Researcher: The target is an XRE family transcriptional regulator: MAITYKPLLKLLVERGMKKMDLRTELSLGPSTIAKFDKGEYVSLEVIEKLCAFFDVQPNDIIEYVKEQEG

The starting antibody Fv, numbered sequentially along each chain, is: VH: QVQLVQSGAEVKKPGSSVKVSCKASGGSFSDYAISWVRQAPGQGLEWMGGILPKHDIINYAQKFQGRVTITADESTSTAYMELSSLRSEDTAVYYCARHSKRTFNGSGMAIWGQGTMVTVSS VL: DIQMTQSPSTLSASVGDRVTITCRASQSIKDDLAWYQQKPGKAPKLLIYKASNLQSGVPSRFSGSGSGTEFTLTISSLQPDDFATYYCQQSFIFRLTFGGGTKVEIK

Structure prediction before any mutation:
């Protein structure tokens, strides 16, 4: 997958938070949290919730990693 | 001009619950973070929790986790704080406050309600 | 959670004095700090947000400075209206915390 959640993980560290805090404070399900670890897609609604909670823009949550040729 | 008007003073017995309302008038409600802050007589300010009404994101201070419930009704522009299993130590003035931003981060509580005195006595 | 420590807890001052109140965070909060003034029987009033930004309607004798873990609120020339209790508050992480307060009393 070309989308990474590395920015979100950095943001959590900066704010003294763990991924479990996203479950409890934003009411995100366990499957959503697992997608961050597995590098799987989440809905834009989840991205919006994270942006609202942290007062940031989507590029502070996700990053597109351009795939290399050959 | 936005004002926050809280419900009136309450006298409660130990073990009961109290629900305080905070009605916004004169402006937008759902676009701003709302916090609840209490102050026991002669003591400092204590953040209890808050809500981002637009996204229904609710955060509680760890001390109150499990005893406090914060909600909002966007149709009436009213936030609520319910504190259960009241003890004498819960005697305090309870304030609602609106942040200047839609989130808690980097914002100040610019608009405050008048406060609601809750007295817990036998 | 982030602990906020204010000092002094009480200070006595005269009208015209320069007053400085200190707030220390248990970890870096960048500049996500607010200052409030509270008079007996009244709700708190926001003075400073983001460490140094003066809230609208607050007299220019109030100023804030600092970043990271150390912050100050300064009143350049104390006025009779400034005898009150002052609180700092961090807004860096989702569980907000206040300092213990500094009561400014007439000398």
């Amino acid at each position: 997958m070309a989308i990474t959640y590395k920015p979100l993980l950095k943001l959590l560290v900066e704010r003294g938070m763990k991924k479990m805090d996203l479950r409890t404070e934003l009411s995100l399900g366990p499957s959503t949290i697992a997608k961050f670890d597995k590098g799987e897609y989440v809905s834009l609604e989840v991205i919006e919730k994270l942006c609202a909670f942290f007062d940031v823009q989507p590029n502070d949550i996700i990053e597109y990693v351009k795939e290399q040729e050959g | 001009q936005v004002q926050l008007v809280q419900s009136g003073a309450e006298v409660k017995k130990p073990g009961s619950s109290v629900k305080v309302s905070c009605k916004a008038s004169g402006g937008s409600f759902s676009d701003y973070a709302i916090s609840w802050v209490r102050q026991a007589p002669g003591q400092g300010l204590e953040w209890m929790g808050g809500i981002l009404p637009k996204h229904d994101i609710i955060n509680y201070a760890q001390k109150f986790q499990g005893r406090v419930t914060i909600t909002a009704d966007e149709s009436t522009s009213t936030a609520y704080m319910e504190l259960s299993s009241l003890r004498s130590e819960d005697t305090a003035v309870y304030y609602c406050a609106r942040h200047s931003k839609r989130t808690f981060n980097g914002s100040g509580m610019a608009i405050w309600g008048q406060g609601t005195m809750v007295t817990v006595s036998s | 959670d982030i602990q906020m420590t204010q000092s002094p807890s009480t200070l006595s001052a005269s009208v015209g004095d320069r007053v400085t109140i200190t707030c220390r965070a248990s970890q870096s909060i960048k500049d996500d700090l607010a200052w409030y003034q509270q008079k007996p029987g009244k709700a708190p009033k926001l003075l400073i947000y983001k460490a140094s930004n003066l809230q609208s309607g607050v007299p220019s004798r109030f100023s804030g400075s600092g970043s990271g873990t150390e912050f100050t609120l300064t009143i350049s020339s104390l006025q009779p209206d400034d005898f009150a209790t002052y609180y700092c508050q961090q807004s860096f992480i989702f569980r907000l915390t206040f300092g213990g307060g500094t009561k400014v009393e007439i000398k």

Modeller: All structures and outcomes here are model predictions, not experimental findings.

Researcher: What does L:F92→Y/L:F94→A do in the binder's light chain?

Modeller: It comes out behind in the prediction, so the start remains the running best. Neither design has a reliable placement on the target, so contacts cannot explain why.

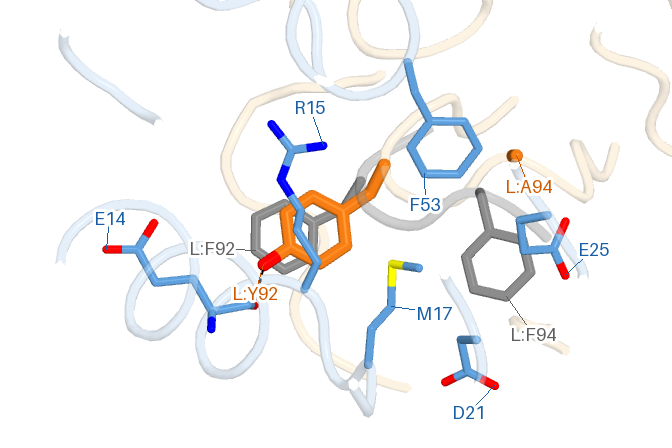
L:F92→Y/L:F94→A near target E14, R15, M17, D21, E25 and F53, with old side chains gray, new ones orange and target residues blue. Here and below, any dashes link polar atoms that lie close in one sampled model; some don't hold up in repeat predictions, and the text doesn't count them.

Researcher: And H:H55→D/L:D31→N/L:F94→P?

Modeller: The predicted effect is negative. The binding mode stays uncertain, and no single change can be blamed.

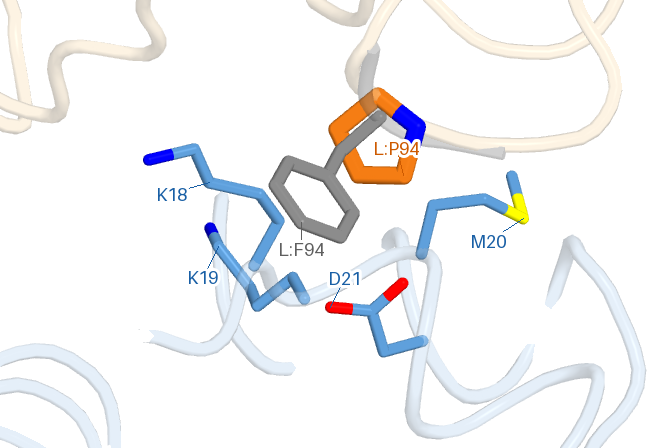
L:F94→P near target K18, K19, M20 and D21, with the old binder overlaid on the new pose.

Researcher: What about L:F92→N alone?

Modeller: It comes out about level and is not kept. A small amide replaces a ring in CDR-L3, but there is still no dependable interface to interpret.

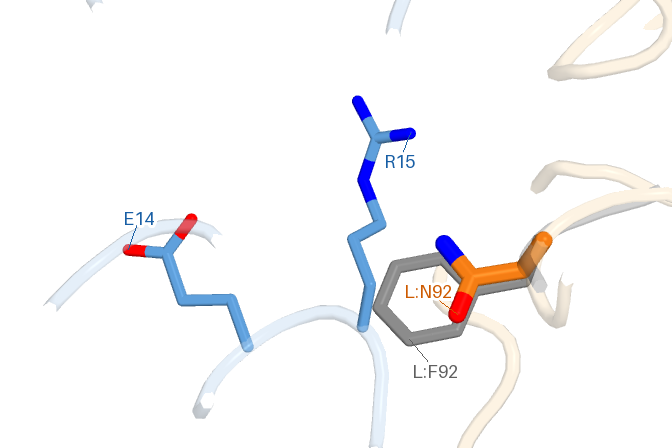
L:F92→N beside target E14 and R15.

Researcher: How does H:H55→Y/H:N59→S fare?

Modeller: This mutant comes out ahead in the prediction and becomes the running best. CDR-H2 now has a defined position. H:Y55 hydrogen-bonds to target E48 and rests against E48, K49 and A52, while H:S59 hydrogen-bonds to target E25. Both hydroxyls plausibly suit these helical glutamates, though their contributions cannot be separated.

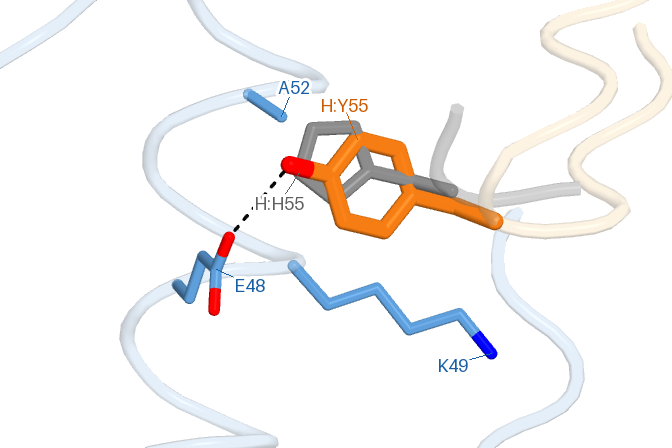
H:H55→Y beside target E48, K49 and A52.

Researcher: From there, what does H:S59→H do?

Modeller: It is predicted to destabilize the complex. The serine that bonds to target E25 is gone, and the whole placement turns uncertain. That suggests a small hydroxyl fits here better than an imidazole ring.

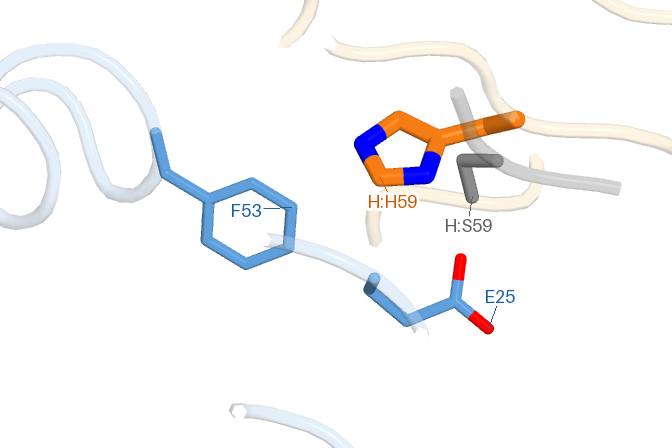
H:S59→H near target E25 and F53.

Researcher: What about H:I58→L/H:N105→A/L:D32→Y?

Modeller: The predicted effect is positive, and all three changes carry forward. Where isoleucine only grazes the target, H:L58 forms a backbone-to-backbone hydrogen bond with E25. In CDR-H3, H:A105 trades asparagine's packing against target F54 for glancing contacts. In CDR-L1, L:Y32 lies against target D55 and hydrogen-bonds to it, whereas the aspartate has no lasting contact and may be repelled.

Elsewhere, H:Y55 and H:D56 gain backbone hydrogen bonds to target K49 and S27 respectively, and L:F94 settles against target G16. The credit belongs to the set.

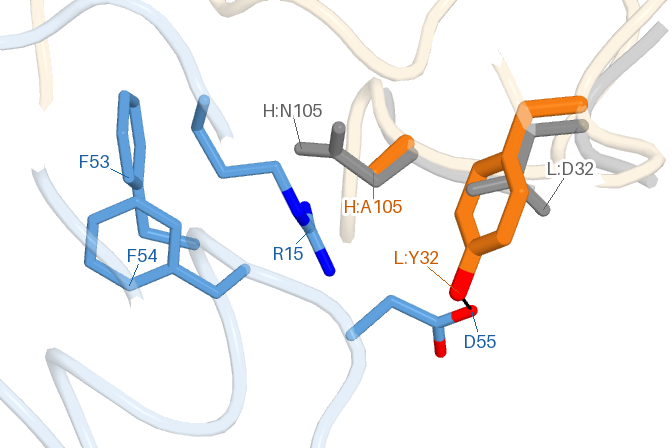
H:N105→A/L:D32→Y near target R15, F53, F54 and D55.

Researcher: And H:K54→R/H:T103→L/L:Y32→E?

Modeller: That falls far behind the running best in the prediction. H:R54 loses lysine's faint contact with target E48. H:L103, lacking a hydroxyl, gives up threonine's hydrogen bonds to the backbone of target A52 and F53. L:E32 loses tyrosine's hold on target D55, perhaps because like charges repel, and L:F94 leaves target G16.

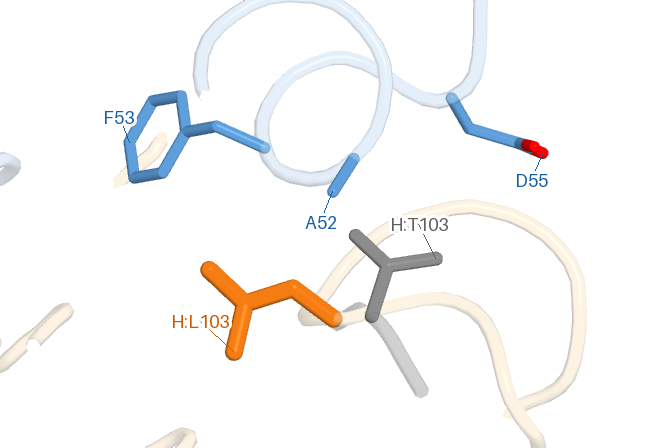
H:T103→L beside target A52, F53 and D55.

Researcher: What happens with H:Y55→K/H:D56→L/L:Y32→H?

Modeller: The predicted effect is strongly negative. H:K55 forms a salt bridge with target E48 but lacks tyrosine's contacts with K49 and A52. H:L56 loses the backbone bond to target S27, and L:H32 disengages from target D55. The new charge pair apparently cannot offset those losses.

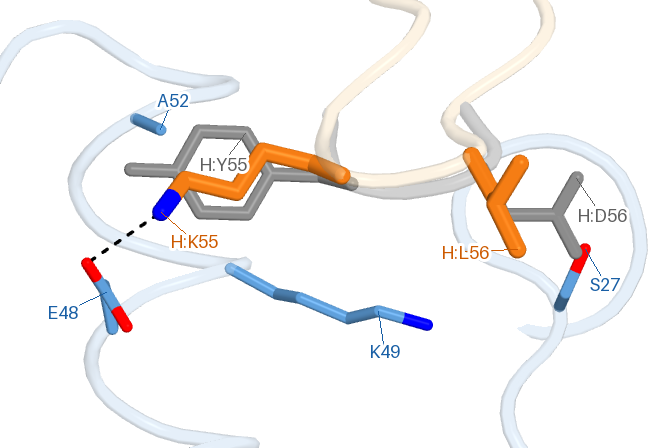
H:Y55→K/H:D56→L near target S27, E48, K49 and A52.

Researcher: How about H:Y55→H/H:L58→I/L:F94→P?

Modeller: It is predicted to destabilize the complex greatly. The two reversions remove hydrogen bonds to target E48, K49 and E25. L:F94 spreads across target G16, M17, D21 and E25 and bonds to R15 backbone to backbone, whereas proline, compact and lacking an amide hydrogen, meets only target F53. Bonds to target S27 and D55 also vanish, and new contacts from H:T103 and L:F92 do not compensate.

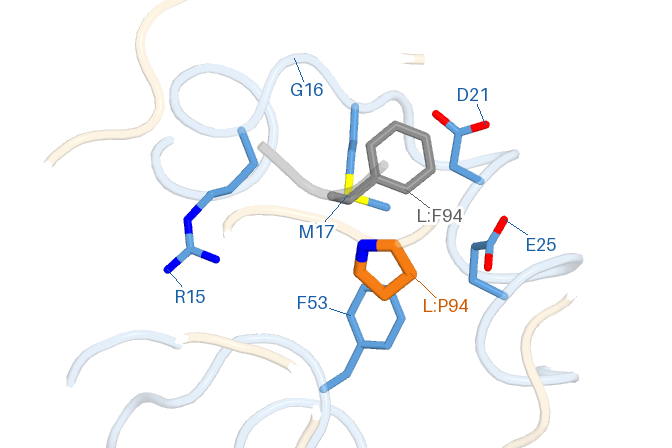
L:F94→P among target R15, G16, M17, D21, E25 and F53.

Researcher: And H:Y55→F/L:F94→Y?

Modeller: This mutant comes out behind in the prediction. H:F55 still lies against target E48 and A52 but loses the hydrogen bonds to E48 and K49, and H:D56 releases target S27. L:Y94 keeps target M17 and E25 and reaches F53, but loses R15, G16 and D21. Removing one hydroxyl, adding the other, or both could be responsible.

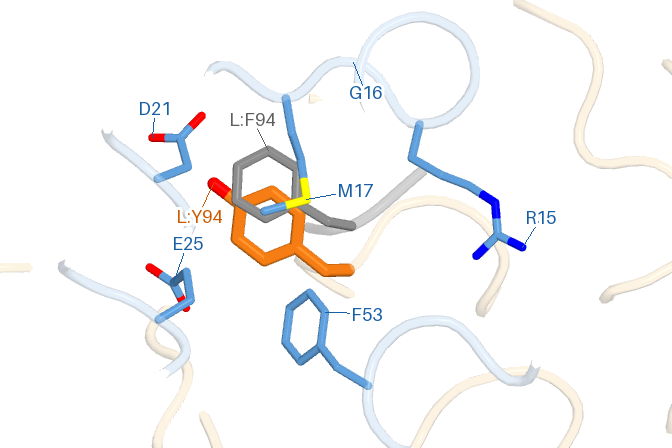
L:F94→Y among target R15, G16, M17, D21, E25 and F53.

Researcher: What does H:D56→E/H:G106→A/L:R95→E do?

Modeller: It has a large negative predicted effect. H:E56 preserves the bond to target S27, H:A106 fits against target D55, and L:F92 gains a backbone bond to target R15. However, L:E95 loses arginine's light touch on target D21, L:F94 slips from target G16 and D21, and H:I57 leaves target K49. An acid near D21 may push CDR-L3 away, though that change is not isolated.

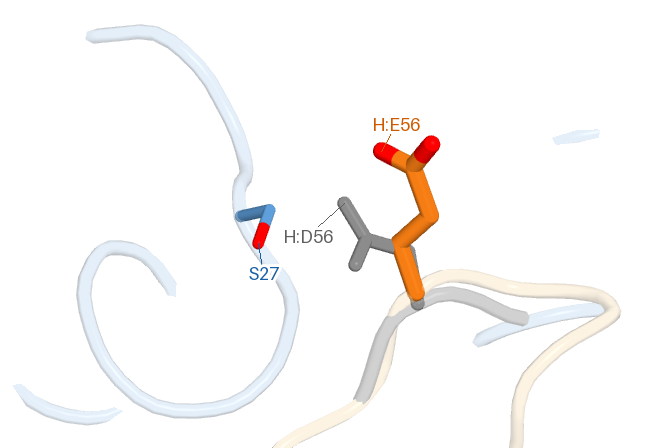
H:D56→E beside target S27.

Researcher: What about H:L58→R/H:T103→V/L:F94→Q?

Modeller: The prediction puts it far behind. H:R58 loses the backbone bond with target E25. H:V103 nestles against target A52 but cannot make threonine's hydrogen bonds. L:Q94 exchanges phenylalanine's broad footprint for target F53 alone, and the bond to target S27 goes too. These losses seem to outweigh a new salt bridge from H:K54 to target E48 and packing of H:A105 against target D55.

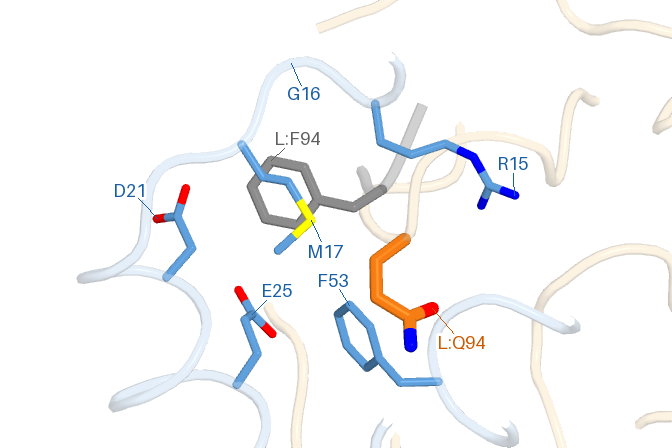
L:F94→Q among target R15, G16, M17, D21, E25 and F53.

Researcher: How does L:F92→N/L:I93→S fare?

Modeller: It is predicted to destabilize the complex severely. In the running best, L:F92 covers target E14 and R15, and L:I93 leans on R15. With smaller polar residues the placement becomes unreliable, suggesting that those long target side chains favor nonpolar bulk alongside them.

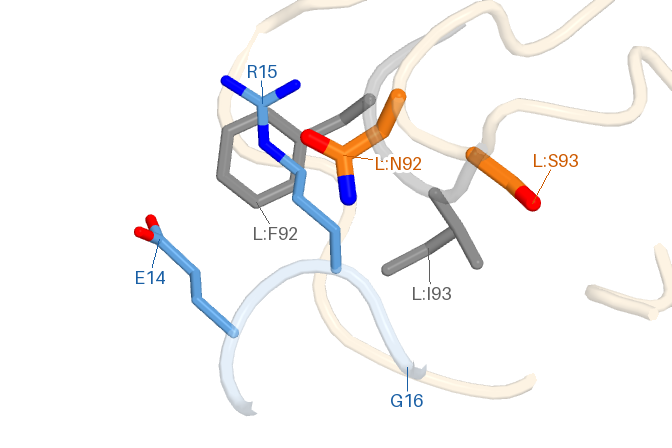
L:F92→N/L:I93→S near target E14, R15 and G16.

Researcher: And H:D56→Y/L:I93→D?

Modeller: The predicted effect is sharply negative. The old residues contact target S27 and R15, while the mutant cannot be placed with confidence. Aspartate could in principle pair with R15, but nothing here shows that it does.

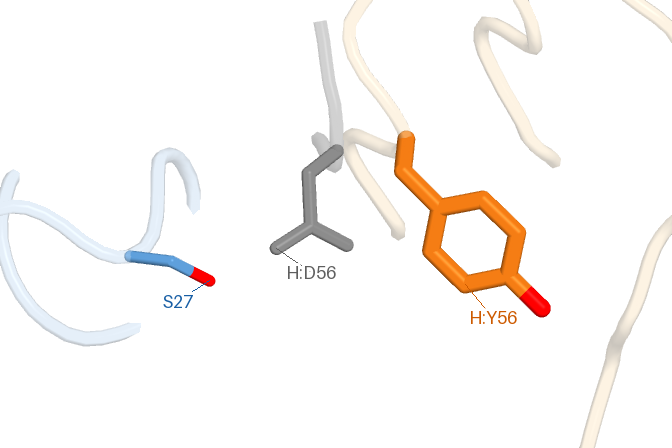
H:D56→Y near target S27.

Researcher: What does H:L52→F do?

Modeller: It comes out far ahead in the prediction and becomes the running best. Leucine has no lasting target contact and phenylalanine only brushes A52, so direct contact hardly explains the gain. Around it, H:K54 gains a salt bridge with target E48, and H:F104 gains a backbone-to-backbone bond with target A52. H:T103 swaps its hydrogen bonds for packing against A52, and H:I57 leaves target K49. The larger ring may act indirectly, repositioning CDR-H2 and CDR-H3.

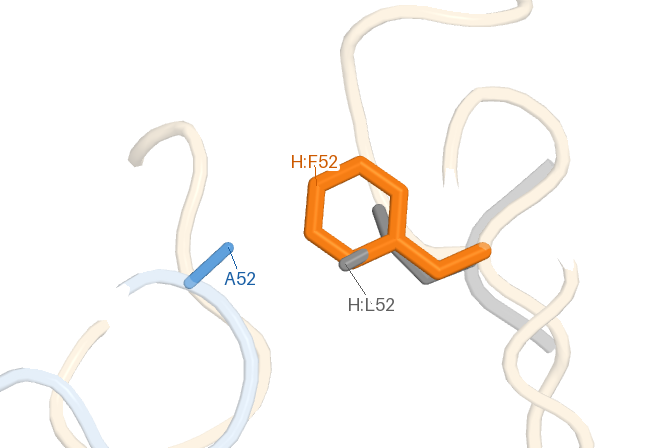
H:L52→F beside target A52.

Researcher: And L:F92→D?

Modeller: The predicted effect is negative, so phenylalanine stays. Aspartate forms a salt bridge with target R15 but no longer covers E14, and H:K101 pairs with target D55. Meanwhile, L:K30 sits near the like charge of R15, L:Y32 loses its bond to R15 and its packing against D55, and L:K50 loses its salt bridge with D55. The added charge appears to unsettle the surrounding network.

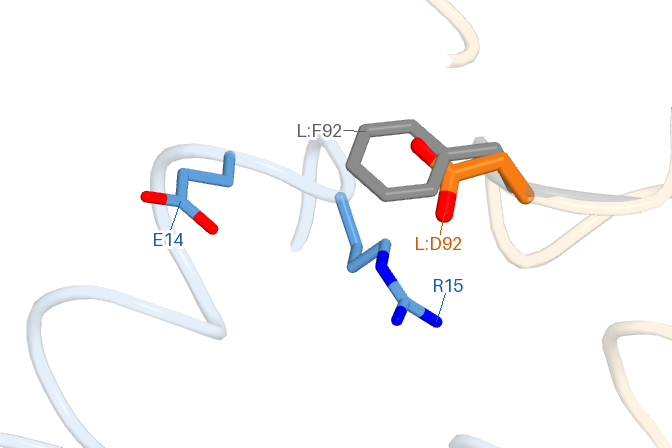
L:F92→D beside target E14 and R15.

Researcher: Which design is best overall?

Modeller: The one carrying H:L52→F/H:H55→Y/H:I58→L/H:N59→S/H:N105→A/L:D32→Y. It comes out far ahead of the start in the prediction, with a confidently modelled interface: VH: QVQLVQSGAEVKKPGSSVKVSCKASGGSFSDYAISWVRQAPGQGLEWMGGIFPKYDILSYAQKFQGRVTITADESTSTAYMELSSLRSEDTAVYYCARHSKRTFAGSGMAIWGQGTMVTVSS VL: DIQMTQSPSTLSASVGDRVTITCRASQSIKDYLAWYQQKPGKAPKLLIYKASNLQSGVPSRFSGSGSGTEFTLTISSLQPDDFATYYCQQSFIFRLTFGGGTKVEIK

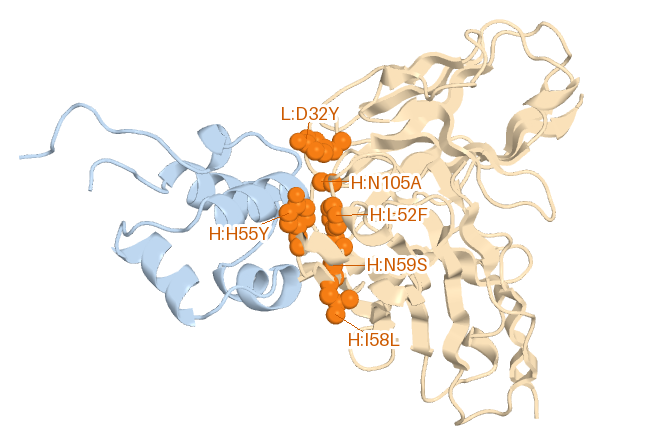
The whole final complex, with the target pale blue, the binder pale orange and side chains that differ from the start as orange spheres.

Researcher: What does this target want from a binder?

Modeller: The predictions favor hydroxyl-bearing residues at its acidic sites: H:Y55 at target E48, H:S59 at E25, and L:Y32 at D55 and R15. Lysines H:K54, L:K30 and L:K50 add salt bridges to target E48, E14 and D55 respectively.

They also favor nonpolar bulk, with L:F92, L:I93 and L:F94 around target R15, and H:I57 and H:F104 against target F53. H:F52 seems to support the interface indirectly, while H:D56, H:L58, H:F104 and H:A105 anchor it through backbone hydrogen bonds.

The predictions disfavor histidine at H:59, acids at L:32 or in CDR-L3, and replacing H:Y55, H:T103 or L:F94, although much of that evidence comes from combined changes. Mutants that trade an aromatic contact for a salt bridge come out behind.